User: The target is an archaeal protein with a dinitrogenase iron-molybdenum cofactor biosynthesis domain: MIKIAIPTSKGGLEDKVHESLVRAETFTLVEVKDGKIERIEVVENPHKNEPYGAGSKVAIFLVNNGVNILLTPMDCPKGKAILEAGGVKIIKVKQGKSVKEVIEAFQSSSSGYSLQ

The starting design is a 74-residue minibinder: SREERQRALSRAIRRVEAEGEGASLDTLIELERAMASAGLIDEPERRFARRARGDPRKYREILMSILRDRLGIQ

Here is the predicted structure of the unmutated complex.
Amino acid sequence: MIKIAIPTSKGGLEDKVHESLVRAETFTLVEVKDGKIERIEVVENPHKNEPYGAGSKVAIFLVNNGVNILLTPMDCPKGKAILEAGGVKIIKVKQGKSVKEVIEAFQSSSSGYSLQ
Amino acid sequence: SREERQRALSRAIRRVEAEGEGASLDTLIELERAMASAGLIDEPERRFARRARGDPRKYREILMSILRDRLGIQ
């Protein structure tokens, strides 16, 4: 079981990857097992409106939600050490793609580069 | 006072830097306290950081990441 976080607006599989990790309205949390989506949860970003210092707080929030992998369009330099210390792997994806698209791309990549 | 809190923070930072990656747990606890006194770390962040006290290198990285984020430096 792997929990994947994606920054989103409304959230869900059909929503698009938000352009900003730190300012995203929500995070869509997708639990995947054996290539199958087992659970989807949309959680509000409690730090979206903080004027500064939010990067560390978002990183801690994601670790505390049990996130294993973060699919994000932007580097998170302020939160990177915290995410890594919490065991979160950061994978860069393009904003504007749907959550479903980036999850499918991840699953193809994580099943081994045996074909692509 | 604010000045005393700032001097305590500066002292704690200098000690962490002097000890490097091998900074002792006591040095890092002092830094955490100084950061809290200066308003640079909140309680949820302190709880998160304390979970890493069994691994001082990880604890150091977490505290320094929060500190740099709050001070707006790289």

How does it sit?

Advisor: Every structure here is computed, and every verdict on binding is a prediction rather than a measurement. The binder docks mainly through its third and fourth helices. Its E45 and F48 lie against target I60, with F48 also reaching V63 and I82. Binder D42 forms a salt bridge with target K57, and binder D69 hydrogen-bonds to target S56. This is the first template, the design each step edits until a better one replaces it.

User: The first step swaps R to K at position 51 and K to L at position 58. R51 hydrogen-bonds to target N64, and K58 rests on target A85. What happens?

Advisor: Predicted binding is about the same, so the template stays. The shorter K51 only grazes N64, while L58 still covers A85, perhaps because leucine can replace lysine's nonpolar stem.

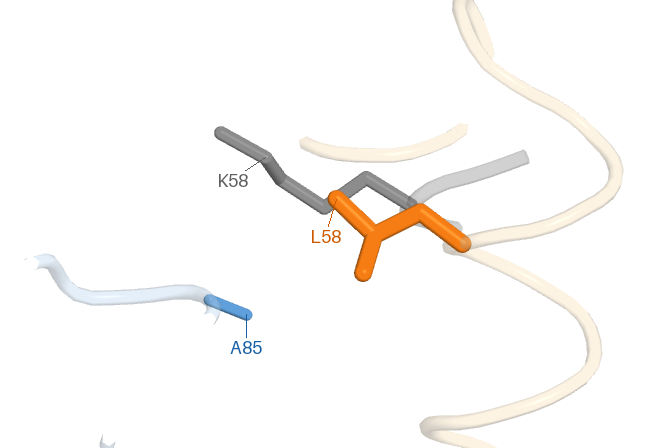
K to L at position 58 beside target A85, with the old side chain gray, the new one orange and target residues blue. Dashes in these pictures mark polar contacts in a single prediction; the discussion ignores those that don't recur across predictions.

User: Next come E to Y at position 45 and G to D at position 72. E45 lies against target I60; G72 has no consistent contact.

Advisor: Predicted binding is weaker, and both swaps are dropped. The variant has no reliable docking, so its contacts cannot show which is responsible.

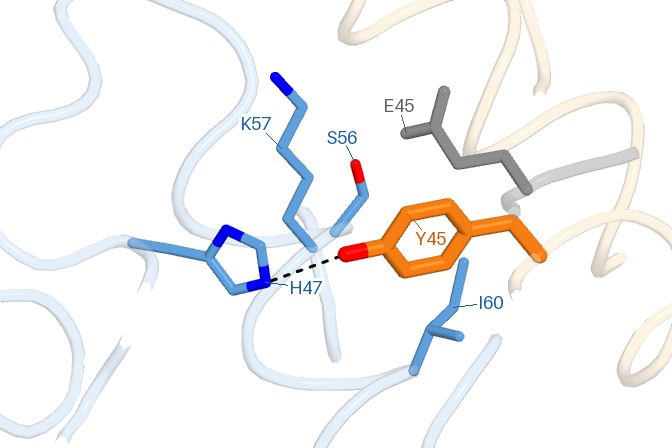
E to Y at position 45, with target H47, S56, K57 and I60.

User: What about R to L at position 70 with G to R at position 72? R70 hydrogen-bonds to the backbone of target G53, close to the likewise positive target K57.

Advisor: The pair weakens predicted binding and is set aside. The model cannot place this binder with confidence. Losing the hydrogen bond or the loop's flexible glycine might contribute.

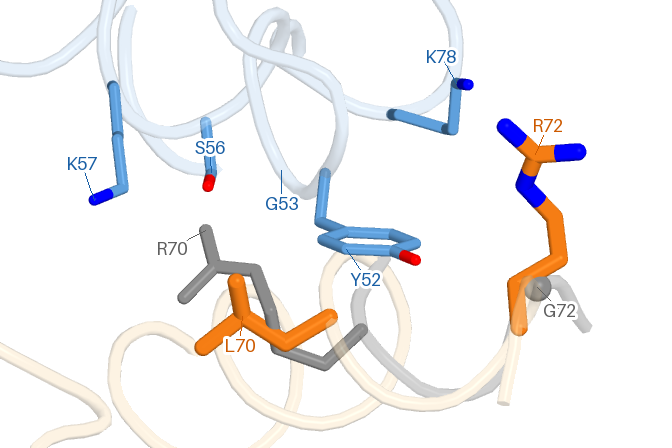
R to L at position 70 and G to R at position 72, near target Y52, G53 and K57.

User: And I to T at position 62 with I to N at position 66? I62 sits on target A85, and I66 brushes target S56, I60 and I82.

Advisor: The template stays, as predicted binding is weaker. No dependable pose emerges, though polar side chains plausibly suit this largely nonpolar patch poorly.

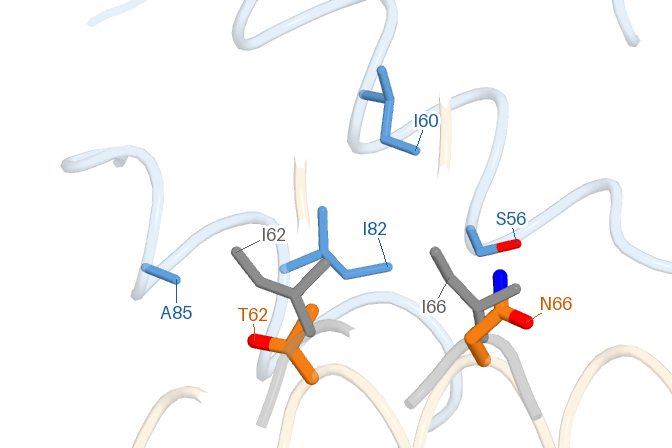
I to T at position 62 and I to N at position 66, with target I60, I82 and A85.

User: Now P to E at position 44 and R to S at position 70. P44 has no regular partner; R70 still bonds to target G53.

Advisor: Predicted binding is stronger, making this the template. E44 leans on target I60 and hydrogen-bonds to target N64. S70 just skims target Y52 and G53, and binder D69 leaves target K78. The new bond may help, as may removing a positive charge beside target K57, but their effects cannot be separated.

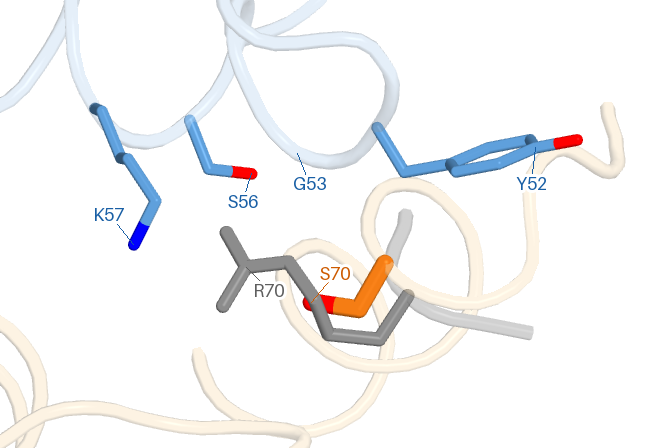
R to S at position 70, with target Y52, G53, S56 and K57.

User: How about D to A at position 26, which has no steady contact, and S to Y at position 65, which touches target I82?

Advisor: Predicted binding becomes much stronger, and both swaps carry forward. Y65 covers target G79, A81 and I82 and hydrogen-bonds to the G79 backbone. Binder F48 extends to target A85 and G86, while binder D69 loses its packing against target S56. The ring probably fills space that serine leaves empty, though A26, still out of contact, may also contribute.

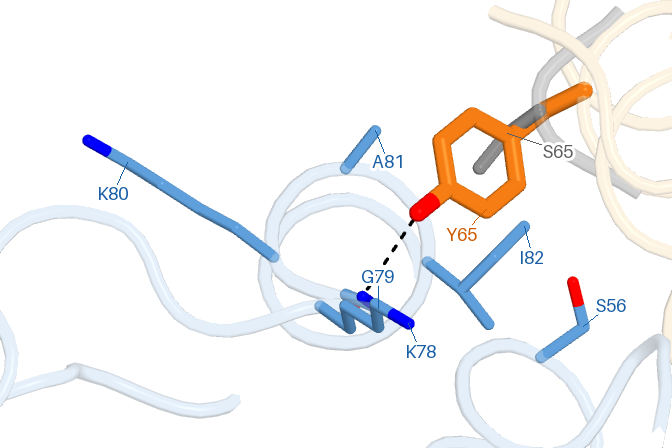
S to Y at position 65, with target G79, A81 and I82.

User: This step combines K to L at position 58, on target A85, with S to H at position 70, at the edge of target Y52 and G53.

Advisor: It gives weaker predicted binding and is not kept. H70 settles against G53, but L58 hardly reaches A85, and binder E45 trades its salt bridge to target K57 for simple packing. Since L58 appeared tolerated earlier, the bulkier histidine is the likelier cause.

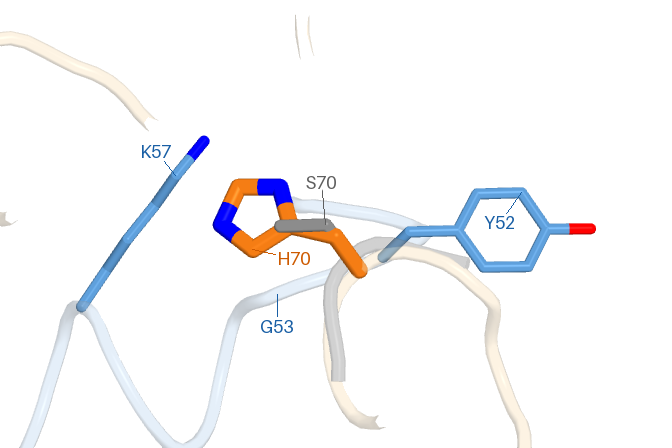
S to H at position 70, with target Y52, G53 and K57.

User: What of K to R at position 58, again on target A85, plus Y to T at position 65, whose ring spans target G79, A81 and I82?

Advisor: Predicted binding is weaker, leaving the template unchanged. R58 keeps A85, and binder I66 moves onto I82, but T65 retains only I82. Threonine is probably too short to replace the ring and its hydrogen bond.

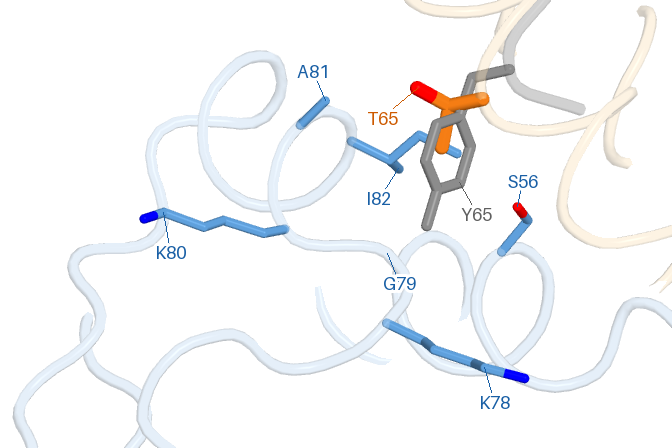
Y to T at position 65, with target G79, A81 and I82.

User: Next are E to A at position 32, A to L at position 49 and S to E at position 70. Only S70 touches the target, lightly, at Y52 and G53.

Advisor: These are discarded, with much weaker predicted binding. E70 forms a salt bridge with target K57, but binder D42 loses its own, and binder Y65 leaves target A81 while gaining S56. The acids may compete for one lysine. A32 and L49 stay out of contact but could alter the binder's fold.

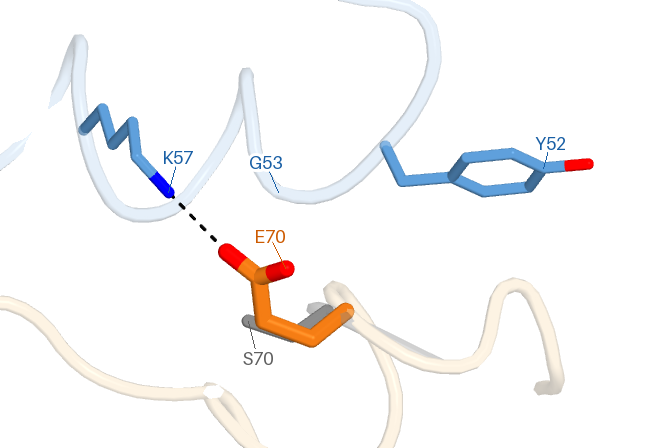
S to E at position 70, with target Y52, G53 and K57.

User: Then I to L at position 29, I to L at position 41 and E to D at position 61? None has a steady target contact.

Advisor: Predicted binding comes out stronger, and all three enter the template. The new residues also stay clear of the target, and binder D69 loses a hydrogen bond to the backbone of target G55. The contacts do not explain the gain.

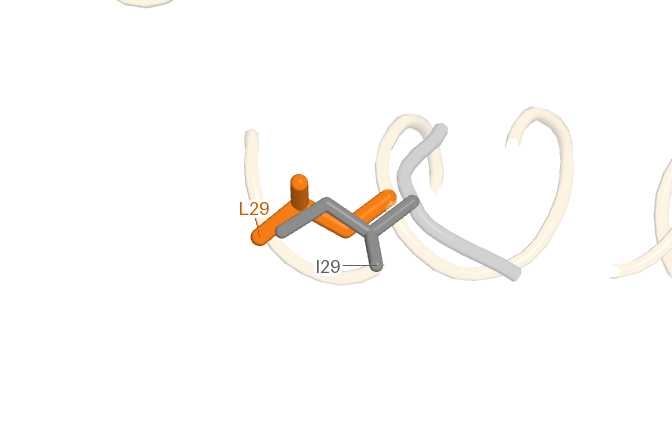
I to L at position 29, with no target residue near enough to draw.

User: Now E to Q at position 45, K to R at position 58 and G to L at position 72. E45 pairs with target K57 and touches I60, K58 now hydrogen-bonds to the backbone of target A85, and G72 grazes target Y52.

Advisor: Predicted binding is far weaker, so the template holds. Q45 hydrogen-bonds to target S56 and still touches K57 and I60, but both it and binder D42 lack salt bridges to K57. R58 and L72 make only glancing contacts. The binder's tail gains contacts with target P51 and Y52, which apparently cannot offset the lost charge pairing.

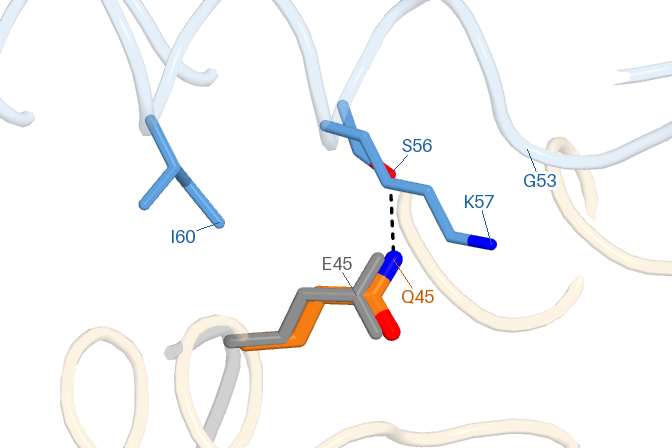
E to Q at position 45, with target G53, S56, K57 and I60.

User: What about E to D at position 44, which hydrogen-bonds to target N64, with K to R at position 58, bonded to target A85?

Advisor: Predicted binding hardly changes, and the template is retained. D44 only brushes target I60 and N64, and R58 scarcely meets A85. Neither hydrogen bond seems essential, and R58 looks an unlikely cause of the earlier losses.

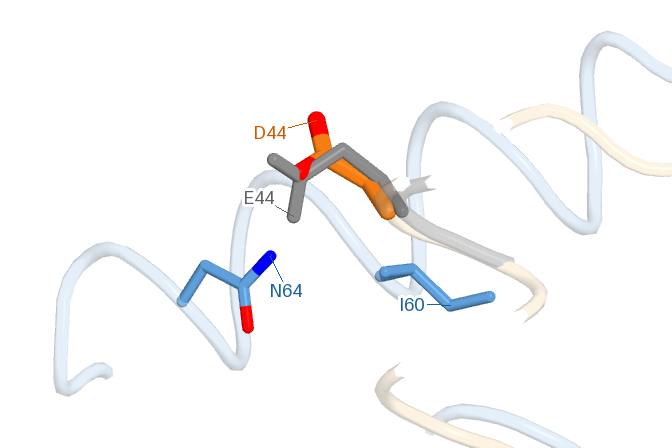
E to D at position 44, with target I60 and N64.

User: Next, F to R at position 48 and D to E at position 69. F48 covers target I60, V63, I82, A85 and G86; D69 hydrogen-bonds to target G53 and S56.

Advisor: Much weaker predicted binding rules the pair out, and the docking is uncertain. A charge on the nonpolar patch could be costly, as could an acid too long for the S56 site.

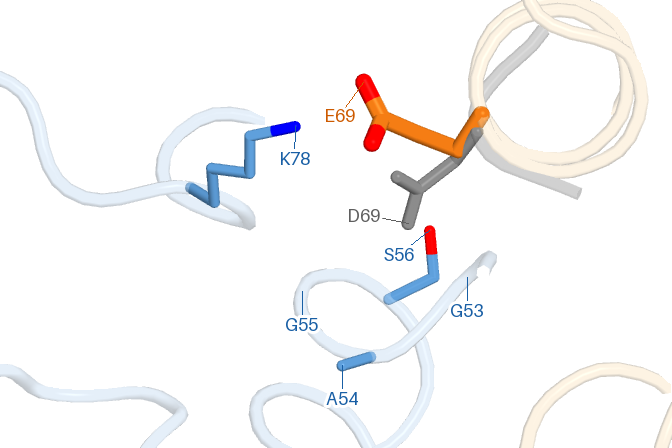
D to E at position 69, laid onto the template's pose, with target G53, G55 and S56.

User: And E to N at position 44, bonded to target N64, with F to Y at position 48, on that same nonpolar patch?

Advisor: Predicted binding is weaker; neither swap is kept. N44 retains only a light touch on target I60. Y48 hydrogen-bonds to the backbone of target I82 and G86 but loses A85. Its hydroxyl may displace the ring, though losing the charge at position 44 could also matter.

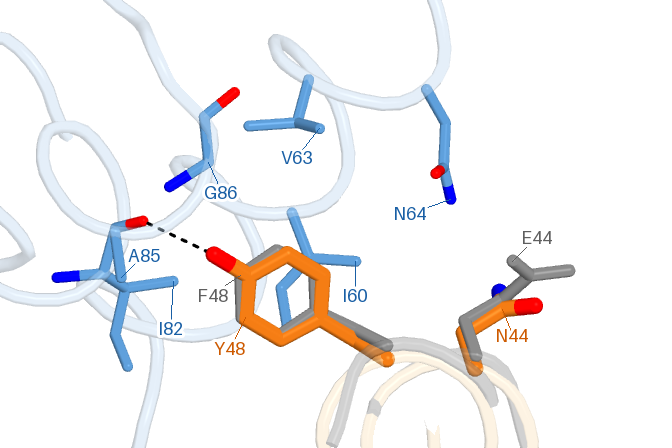
F to Y at position 48 and E to N at position 44, with target I60, N64, I82, A85 and G86.

User: How about I to V at position 66, which brushes target S56, I60 and I82, and D to N at position 69, bonded to target G53 and S56?

Advisor: The template stands, because predicted binding is far weaker. No trustworthy pose results. Asparagine may accept hydrogen bonds from S56 less well than aspartate, but the smaller valine could share the blame.

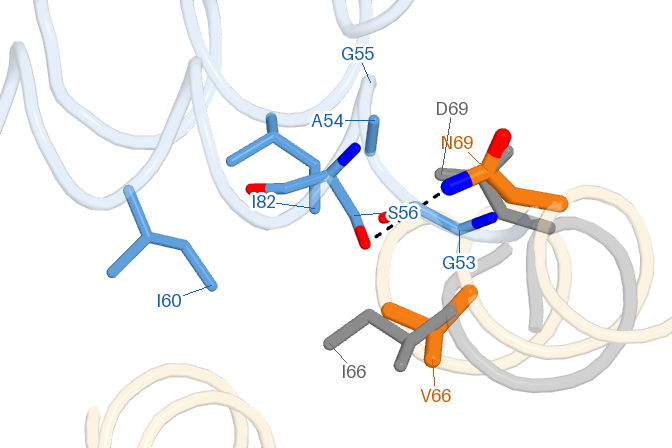
D to N at position 69 and I to V at position 66, with target G53, S56, I60 and I82.

User: Now E to Q at position 45, I to V at position 66 and Q to D at position 74. E45 pairs with target K57, I66 skims target S56, I60 and I82, and Q74 has no steady contact.

Advisor: Predicted binding is much weaker, and the swaps are dropped. V66 no longer reaches I60, and D74 finds no partner. Q45 again bonds to S56, and the salt bridges from binder positions 42 and 45 again vanish. That repetition suggests the charge at position 45 matters, without isolating it.

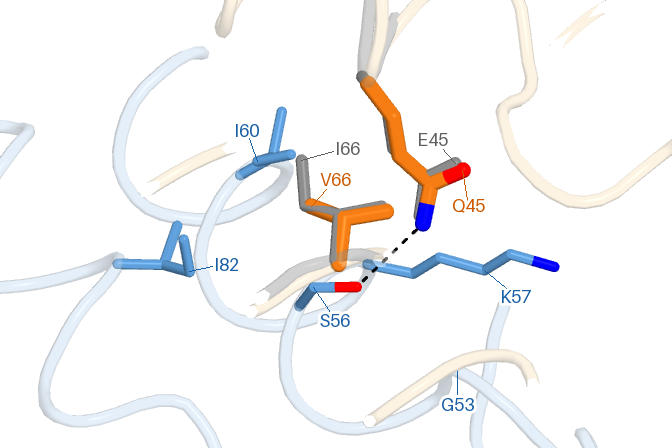
E to Q at position 45 and I to V at position 66, with target S56, K57, I60 and I82.

User: Which design is best overall?

Advisor: The template from step ten, with a confidently modelled interface and much stronger predicted binding than the start. It carries A26, L29, L41, E44, D61, Y65 and S70: SREERQRALSRAIRRVEAEGEGASLATLLELERAMASAGLLDEEERRFARRARGDPRKYRDILMYILRDSLGIQ

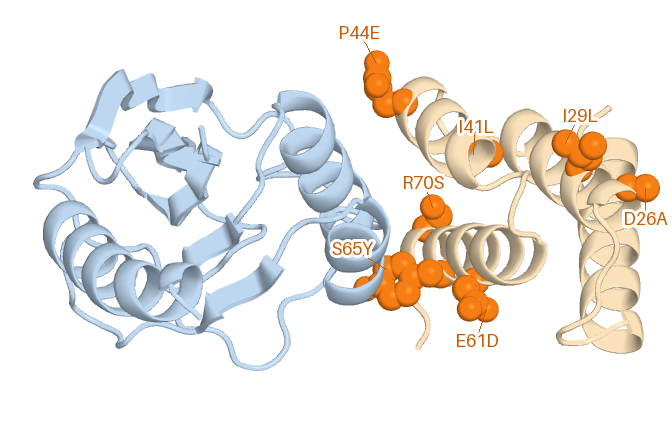
The final complex, with the target pale blue, the binder pale orange and side chains that differ from the start as orange spheres.

User: What does this target want from a binder?

Advisor: The predictions favor nonpolar cover flanked by well-placed acids. Binder F48 supplies a plain aromatic ring over target I60, V63 and I82, while binder Y65 spans target G79, A81 and I82 and bonds to the backbone. Isoleucines at binder positions 62 and 66 appear to support them. Binder D42 and E45 pair with target K57, and the short acid D69 engages target S56. Small serine fares best at position 70, while position 58 tolerates some variation and position 44 takes either acid.

The predictions argue against neutralizing positions 45 or 69, lengthening 69, making 48, 62 or 66 more polar, shrinking 65, or adding another acid beside target K57. Since every swap comes with others, these preferences remain inferences.